# Antibody variants against a helical face of a VRR-NUC domain

The binder covered a largely helical surface of a VRR-NUC domain-containing protein from Bacillota. This surface combined an arginine-rich helix near the N terminus with a helix near the C terminus that carried both acidic and nonpolar side chains.

Target sequence: MRESTLERRLEREVRRLGGKAPKWVSPGNRGVPDRLVILPGGRTVYVELKAPGKPLQPLQRKWAKTLQELGHEVYKIDSNDDIDRFIAEVSGKAGDAR

Starting antibody Fv: VH: QVQLQESGPGLVKPSETLSLTCTVSGFSINFSLWHWVRQAPGKGLEWLGVIFGRGITSYNTPFTSRLTISVDTSKNQFSLKLSSVTAADTAVYYCARLYDGTLAHWGQGTLVTVSS VL: EIVLTQSPDFQSVTPKEKVTITCRASQSDDAQVHWYQQKPDQSPKLLIKHDSELLSGIPSRFSGSGSGTDFTLTINSLEAEDAATYYCQQQSVISGTFGQGTKLEIK

Backbone model:
């Protein structure tokens, strides 16, 4: 399964939640997560998409750790199952807090 | 290999609550999204809702006020409650598992009749 | 809300004929379509996922195609065992919708 297929699915599923999932770049800062998932209510989540079975590179791991230490949510997605779980988690529906 | 089996009463009186359980074997319930789908006699398939983890749910719009889906991790089961039923809720009820973005695994279905 | 409309609702067919079932989405959101077969008194069975991917164990006479709003299930050289109701579906993580179904019967 190709990374581009996962990217298109992530964009579609986030759009169904009323959000956006643009690629972002930070010139001079290699290893930033490649997607921002921007959701209604002012929530933004960082997402790193990988082809199935591909690990995060060292700089990607460092950035993920740094973002998490600063209080930000960071997810790694390398499968449709990861997309399923991610979207379910960020959708937050009635009855999910009990 | 994942197996799903619906269970519950086959007859429910109007205005009461329809309650069904899906027992999952061969896979931990915590790690997938679990769906309910129904089919009225002679009619098509109707998606009802989904549950993930211990309580994240989403319901088809017509059912948001009447439908509750829940999970019992200790029994590896998830359940459906549909309140204030009428004859229109008579259907075969299926549980199903989301895999690779599709409903790939289904239970055998159970008929629930709503009648006085 | 996206509605899936199948055509035809019903078709009586002769073995070895080519059968085409269509599924039209009321609007496109780049979602893919899945096809299910349901025989009397049985659960639905996934045949084709993601528009055109045939599941393991499904006969090669089945194929799917389409994109955008127009999707097609084709059975090349129908067999008697293919008499069933066929549903198209779009499934997101938090919602799903089925077409109304197409019933195929043997003449």
């Amino acid at each position: 399964m190709r990374e581009s297929t996962l990217e298109r699915r992530l964009e579609r599923e986030v759009r169904r939640l009323g959000g956006k999932a643009p690629k972002w770049v930070s010139p001079g800062n290699r290893g930033v997560p490649d997607r921002l998932v921007i959701l209604p209510g002012g929530r933004t989540v960082y997402v790193e998409l990988k082809a199935p079975g591909k690990p995060l590179q060292p700089l990607q791991r460092k950035w993920a750790k740094t973002l998490q230490e600063l209080g930000h949510e960071v997810y790694k997605i390398d499968s449709n199952d990861d997309i399923d779980r991610f979207i379910a988690e960020v959708s937050g529906k009635a009855g999910d807090a009990r | 290999q994942v197996q799903l089996q619906e269970s519950g009463p086959g007859l429910v009186k109007p205005s009461e609550t329809l309650s069904l359980t899906c027992t999952v074997s061969g896979f931990s319930i915590n790690f997938s999204l679990w769906h309910w789908v129904r089919q009225a006699p002679g009619k098509g398939l109707e998606w009802l809702g989904v549950i993930f983890g211990r309580g994240i749910t989403s319901y088809n719009t017509p059912f948001t006020s009447r439908l509750t889906i829940s999970v019992d991790t200790s029994k590896n089961q998830f359940s459906l409650k549909l309140s204030s039923v009428t004859a229109a809720d008579t259907a075969v009820y299926y549980c199903a598992r989301l895999y690779d973005g599709t409903l790939a695994h289904w239970g055998q279905g159970t008929l629930v009749t709503v009648s006085s | 809300e996206i509605v899936l409309t199948q055509s035809p609702d019903f078709q009586s067919v002769t073995p070895k004929e080519k059968v085409t079932i269509t599924c039209r989405a009321s609007q496109s959101d780049d979602a893919q379509v899945h096809w299910y077969q349901q025989k009397p008194d049985q659960s639905p069975k996934l045949l084709i996922k993601h528009d055109s991917e045939l599941l393991s164990g499904i006969p090669s006479r089945f194929s799917g195609s389409g994109s955008g709003t127009d999707f097609t299930l084709t059975i090349n050289s129908l067999e008697a065992e293919d008499a069933a109701t066929y549903y198209c579906q779009q499934q997101s993580v938090i919602s799903g919708t089925f077409g109304q179904g197409t019933k195929l019967e043997i003449k």

All structures and outcomes here were predicted by models, and none was checked by experiment. Numbering runs sequentially along each chain rather than following an antibody scheme. Binder residues are labelled heavy or light, and unlabelled residues belong to the target. Each step was made from, and compared with, the current lead, initially the starting Fv.

## Contacts across the two helices

Step 1 combined heavy L98F/light S92T. The leucine, in CDR-H3, had packed against target D84, and the serine, in CDR-L3, against R16. The variant came out far behind in the prediction and had no reliable binding pose. Both mutations added bulk, so crowding was plausible at either site.

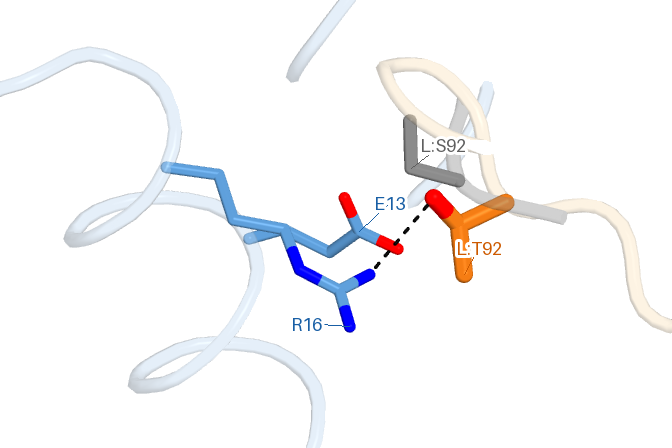
Light S92T beside target E13 and R16, with the old side chain gray, the new one orange and target residues blue. In every panel, a dashed line is a polar contact in that particular model; only those that persist from model to model count as bonds in the text.

Step 2 introduced heavy S58E/D100R. The serine had no consistent partner, whereas the aspartate had hydrogen-bonded to target N80. This pair also fell far behind, and its placement was uncertain. A long, positive arginine may have disrupted the N80 bond, although the mutations were not tested separately.

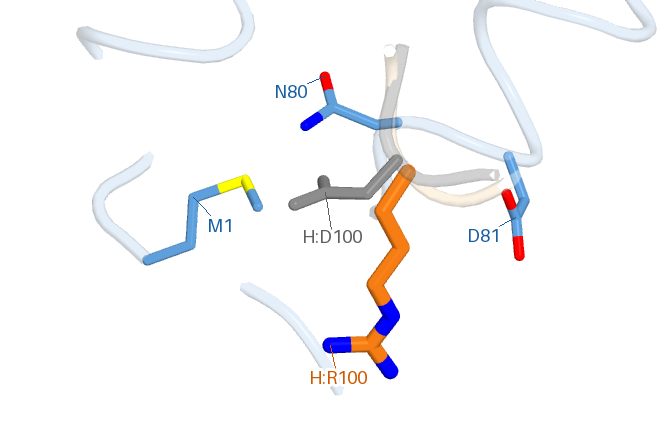
Heavy D100R, overlaid on the earlier design's pose, near target M1, N80 and D81.

In step 3, heavy F52L/light A31K replaced a CDR-H2 ring lying across target R85, A88 and E89 and an alanine that grazed R12 and R16. The prediction put the variant far behind, without a dependable pose. Loss of the aromatic surface, a lysine facing arginines, or both could have been responsible.

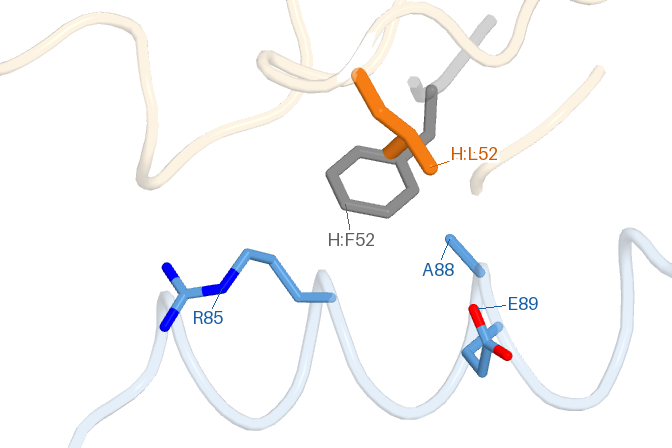
Heavy F52L with target R85, A88 and E89.

Step 4 made heavy L33F/S58A. The CDR-H1 leucine had rested on target D84 and A88, while the serine lacked a steady contact. The design came out far behind and could not be placed reliably. Phenylalanine may have been too large for the leucine's space.

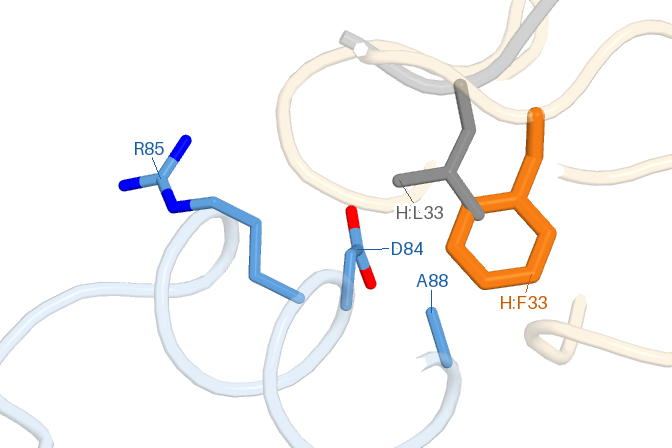
Heavy L33F with target D84, R85 and A88.

Step 5, heavy L33F/light Q32A, changed the same leucine along with a glutamine that only brushed target R12. It too finished far behind, with an unresolved pose. Suspicion fell on the shared phenylalanine, though neither step isolated it.

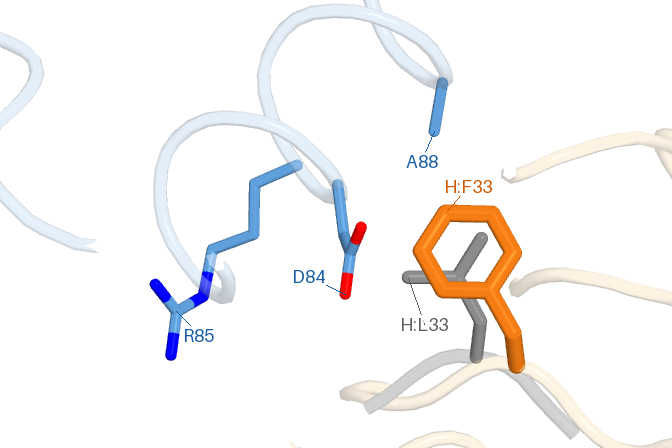
Heavy L33F in this second pairing, beside target D84, R85 and A88.

## CDR-L1, CDR-H1 and the target's arginines

Step 6 tested light D29Y alone. The aspartate had formed a salt bridge with target R16 and a backbone hydrogen bond to R15. Tyrosine came out behind in the prediction. No trustworthy pose emerged, but losing the negative charge opposite R16 was a likely cost.

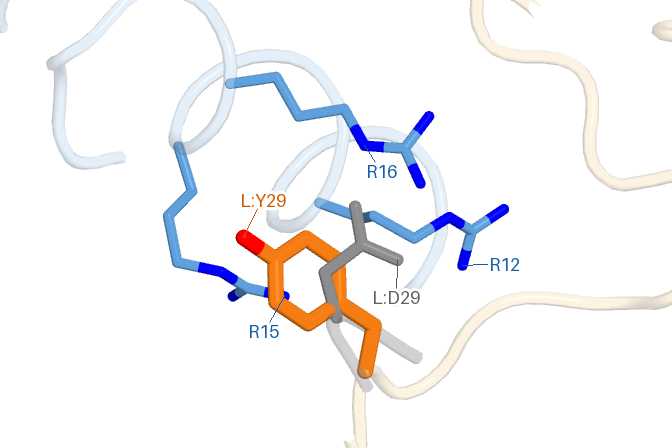
Light D29Y with target R12, R15 and R16.

In step 7, heavy F31E replaced a phenylalanine in marginal contact with target R85. The variant came out ahead and became the current lead, so later steps carried this mutation. Glutamate also only skimmed R85, leaving the gain unexplained by direct contacts. An acid may have suited this peripheral site through longer-range attraction to the arginine.

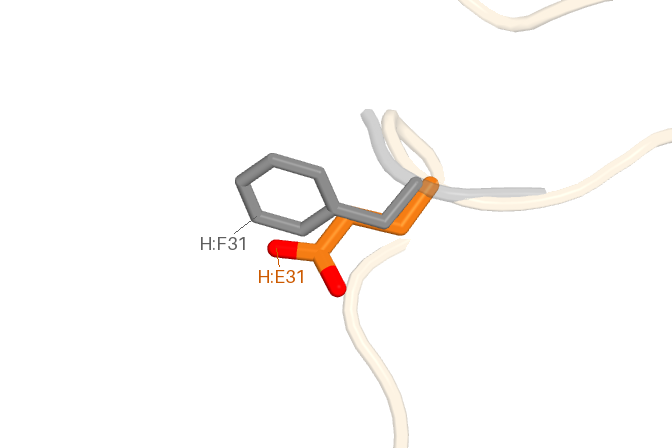
Heavy F31E, with no target residue close enough to be drawn.

Step 8, light A31S, added a hydroxyl to an alanine that packed against target R12 in the current lead. It came out about level and was not kept. Serine hydrogen-bonded to R16, but heavy I56 lost contact with A88 and light I94 with L17, possibly offsetting the new bond.

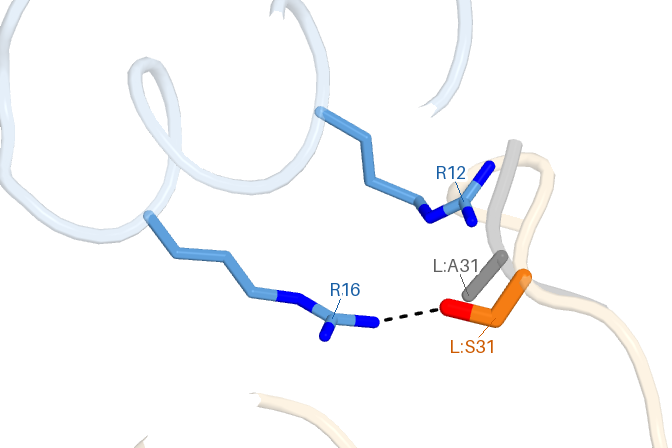
Light A31S with target R12 and R16.

Step 9 paired light D30G/S92R. The aspartate had made a salt bridge with target R15 and a backbone hydrogen bond to R12, and the serine had lain against R16. The pair fell behind. Glycine kept the backbone bond but lost the bridge, while the new arginine packed against the like-charged R16, and light I94 left L17. Both mutations probably worsened the charge match with this helix.

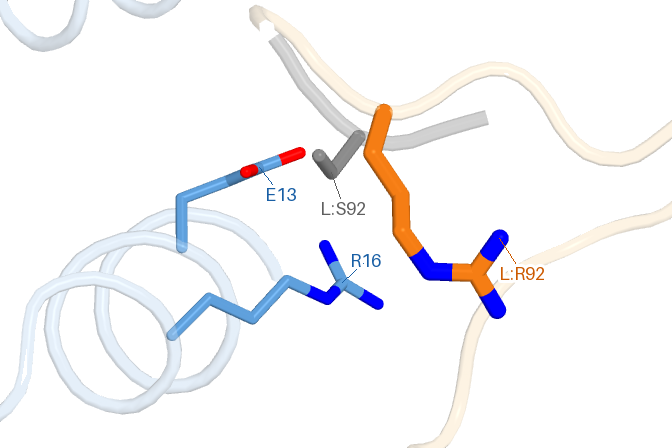
Light S92R with target E13 and R16.

## The heavy-chain loops and neighbouring light-chain contacts

Step 10, heavy D100N/light D29S, neutralized two acids. The first had packed against and hydrogen-bonded to target N80, and the second had bridged to R16 while making a backbone bond to R15. The result lay far behind, with no reliable pose. Loss of the R16 bridge would fit step 6, but the asparagine may also have contributed.

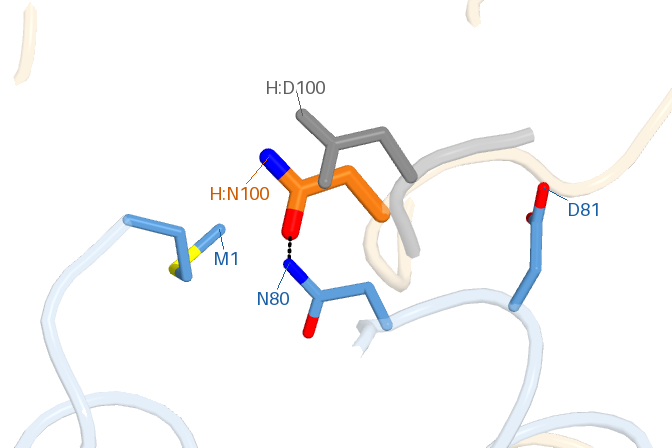
Heavy D100N with target M1, N80 and D81.

In step 11, heavy F52N removed the ring that covered target R85 and A88 in the current lead. The prediction placed it behind. Asparagine scarcely reached A88, and heavy I56 also lost its contact there, suggesting that a small polar group could not replace the ring's broad packing.

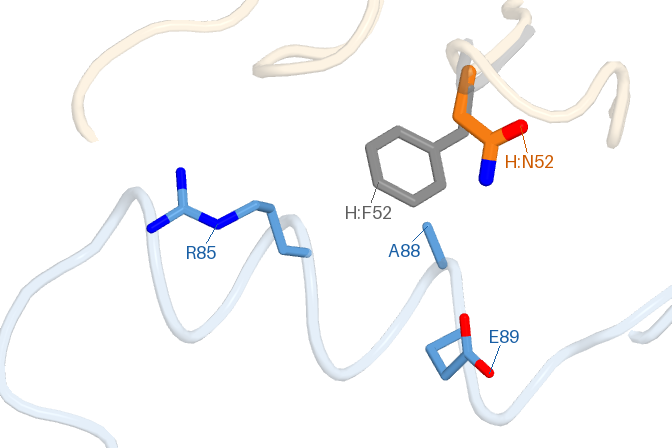
Heavy F52N with target R85, A88 and E89.

Step 12 isolated light S92R, at the serine resting on target R16. It came out behind. Arginine still packed there but brought positive charges together, a probable penalty. Light V93 lost its backbone bond to E13 and light I94 its contact with L17, although heavy I56 gained one with E89.

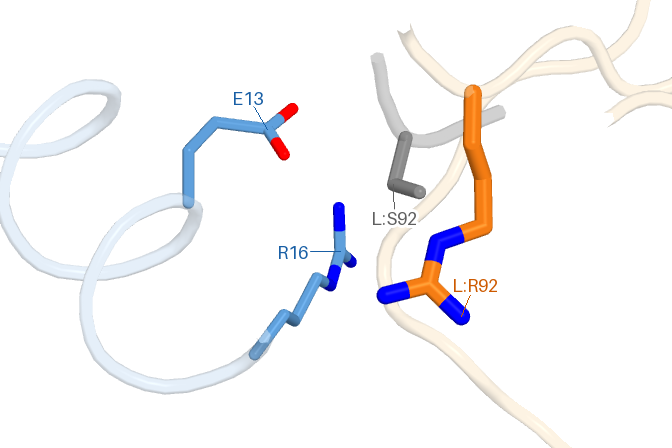
Light S92R as a single mutation, beside target E13 and R16.

Step 13 made heavy L33Y, at the leucine touching target D84 and A88. Tyrosine ended far behind, and the pose was uncertain. Together with steps 4 and 5, this suggested that an aromatic ring fitted poorly so close to the helix.

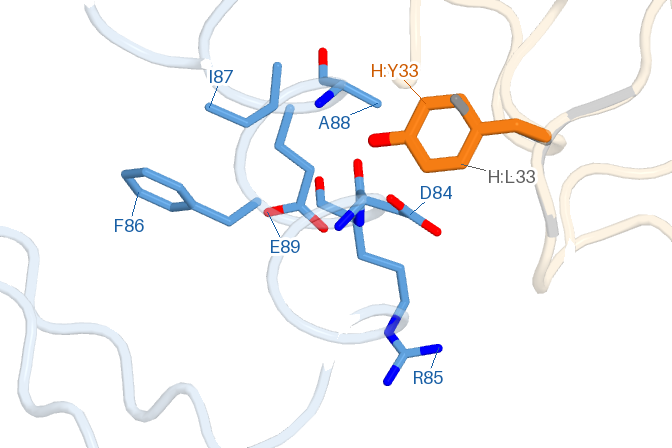
Heavy L33Y, overlaid on the earlier design's pose, against target residues D84 to E89.

In step 14, heavy G101W replaced a CDR-H3 glycine lying just within reach of target R9, N80 and D84. The variant came out far behind and lacked a dependable pose. Tryptophan may have found no room, or the loop may have needed glycine's backbone freedom.

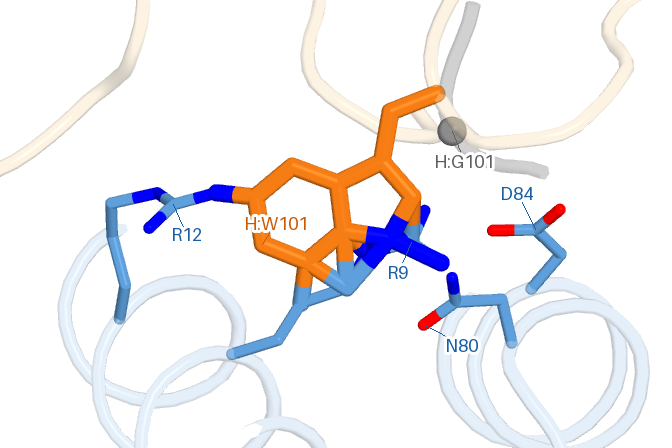
Heavy G101W with target R9, R12, N80 and D84.

## CDR-L3 between the helices

Step 15 combined heavy I56L/light V93E. The isoleucine had touched target A88 and G92. The valine had packed against E13, D84, I87 and A88, with a backbone hydrogen bond to E13. The prediction left this pair far behind, with placement unresolved. Burying glutamate beside two target acids seemed the likelier cause, although the leucine could not be excluded.

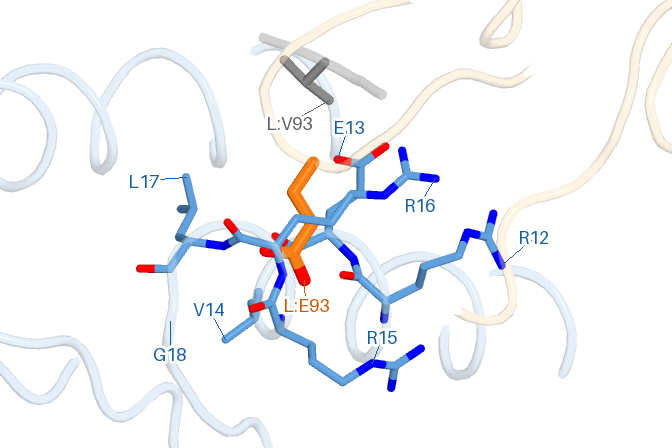
Light V93E, overlaid on the earlier design's pose, beside target residues R12 to G18.

Step 16 made light S92D/I94L, where serine had packed against target R16 and isoleucine against L17. The variant came out far ahead in the prediction and became the current lead. Aspartate kept the R16 packing and formed salt bridges with R12 and R16, despite lying near the like-charged E13. Leucine packed against I87 instead of L17, and light D29 gained a salt bridge and a backbone hydrogen bond with R12. Better charge pairing would fit the opposite result with arginine at light position 92, but the two mutations' shares could not be separated.

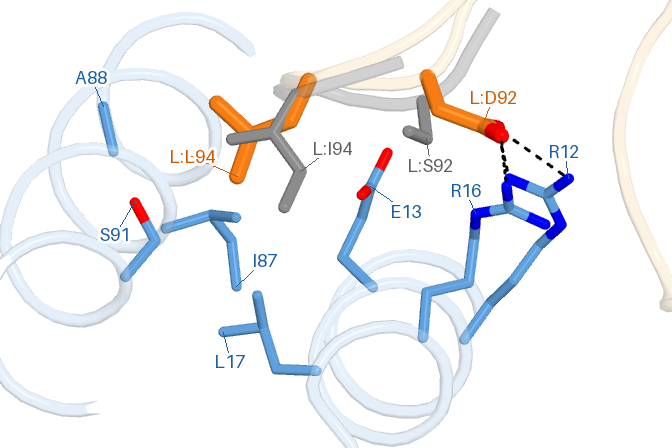
Light S92D/I94L with target R12, E13, R16, L17, I87, A88 and S91.

## The interface as a whole

The best design carried heavy F31E and light S92D/I94L. It came out far ahead of the start, with an interface predicted at moderate confidence.

Final sequence: VH: QVQLQESGPGLVKPSETLSLTCTVSGFSINESLWHWVRQAPGKGLEWLGVIFGRGITSYNTPFTSRLTISVDTSKNQFSLKLSSVTAADTAVYYCARLYDGTLAHWGQGTLVTVSS VL: EIVLTQSPDFQSVTPKEKVTITCRASQSDDAQVHWYQQKPDQSPKLLIKHDSELLSGIPSRFSGSGSGTDFTLTINSLEAEDAATYYCQQQDVLSGTFGQGTKLEIK

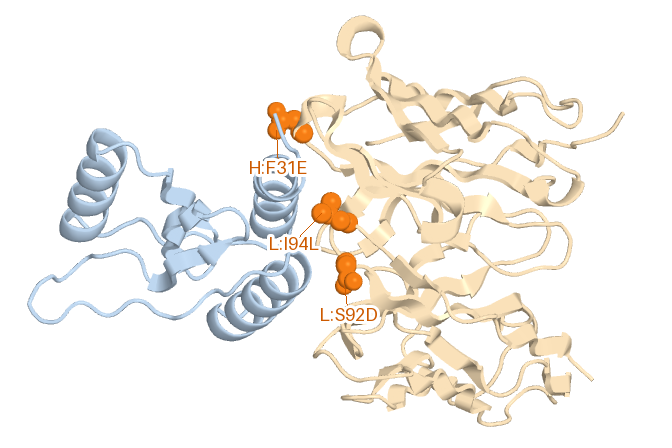
The whole final complex, with the target pale blue, the binder pale orange and side chains that differ from the start as orange spheres.

The predictions favored an acidic light-chain surface opposite target R12, R15 and R16, with aspartates at light positions 29, 30 and 92. Between the helices, they favored a design with nonpolar light V93 and light L94 against I87. Along the C-terminal helix, the preferred arrangement placed aliphatic heavy L33 and heavy L98 on D84, aromatic heavy F52 across R85, A88 and E89, and heavy D100 in a hydrogen bond with N80. Glycine was preferred to tryptophan at heavy position 101, and glutamate to phenylalanine at peripheral heavy position 31.

Single mutations argued against large rings at heavy positions 33 and 101, a small polar residue at heavy 52, loss of the acid at light 29, and positive charge at light 92. Evidence against enlarging heavy L98, replacing heavy D100 or putting a charge at light 93 was less direct, because it came only from paired mutations.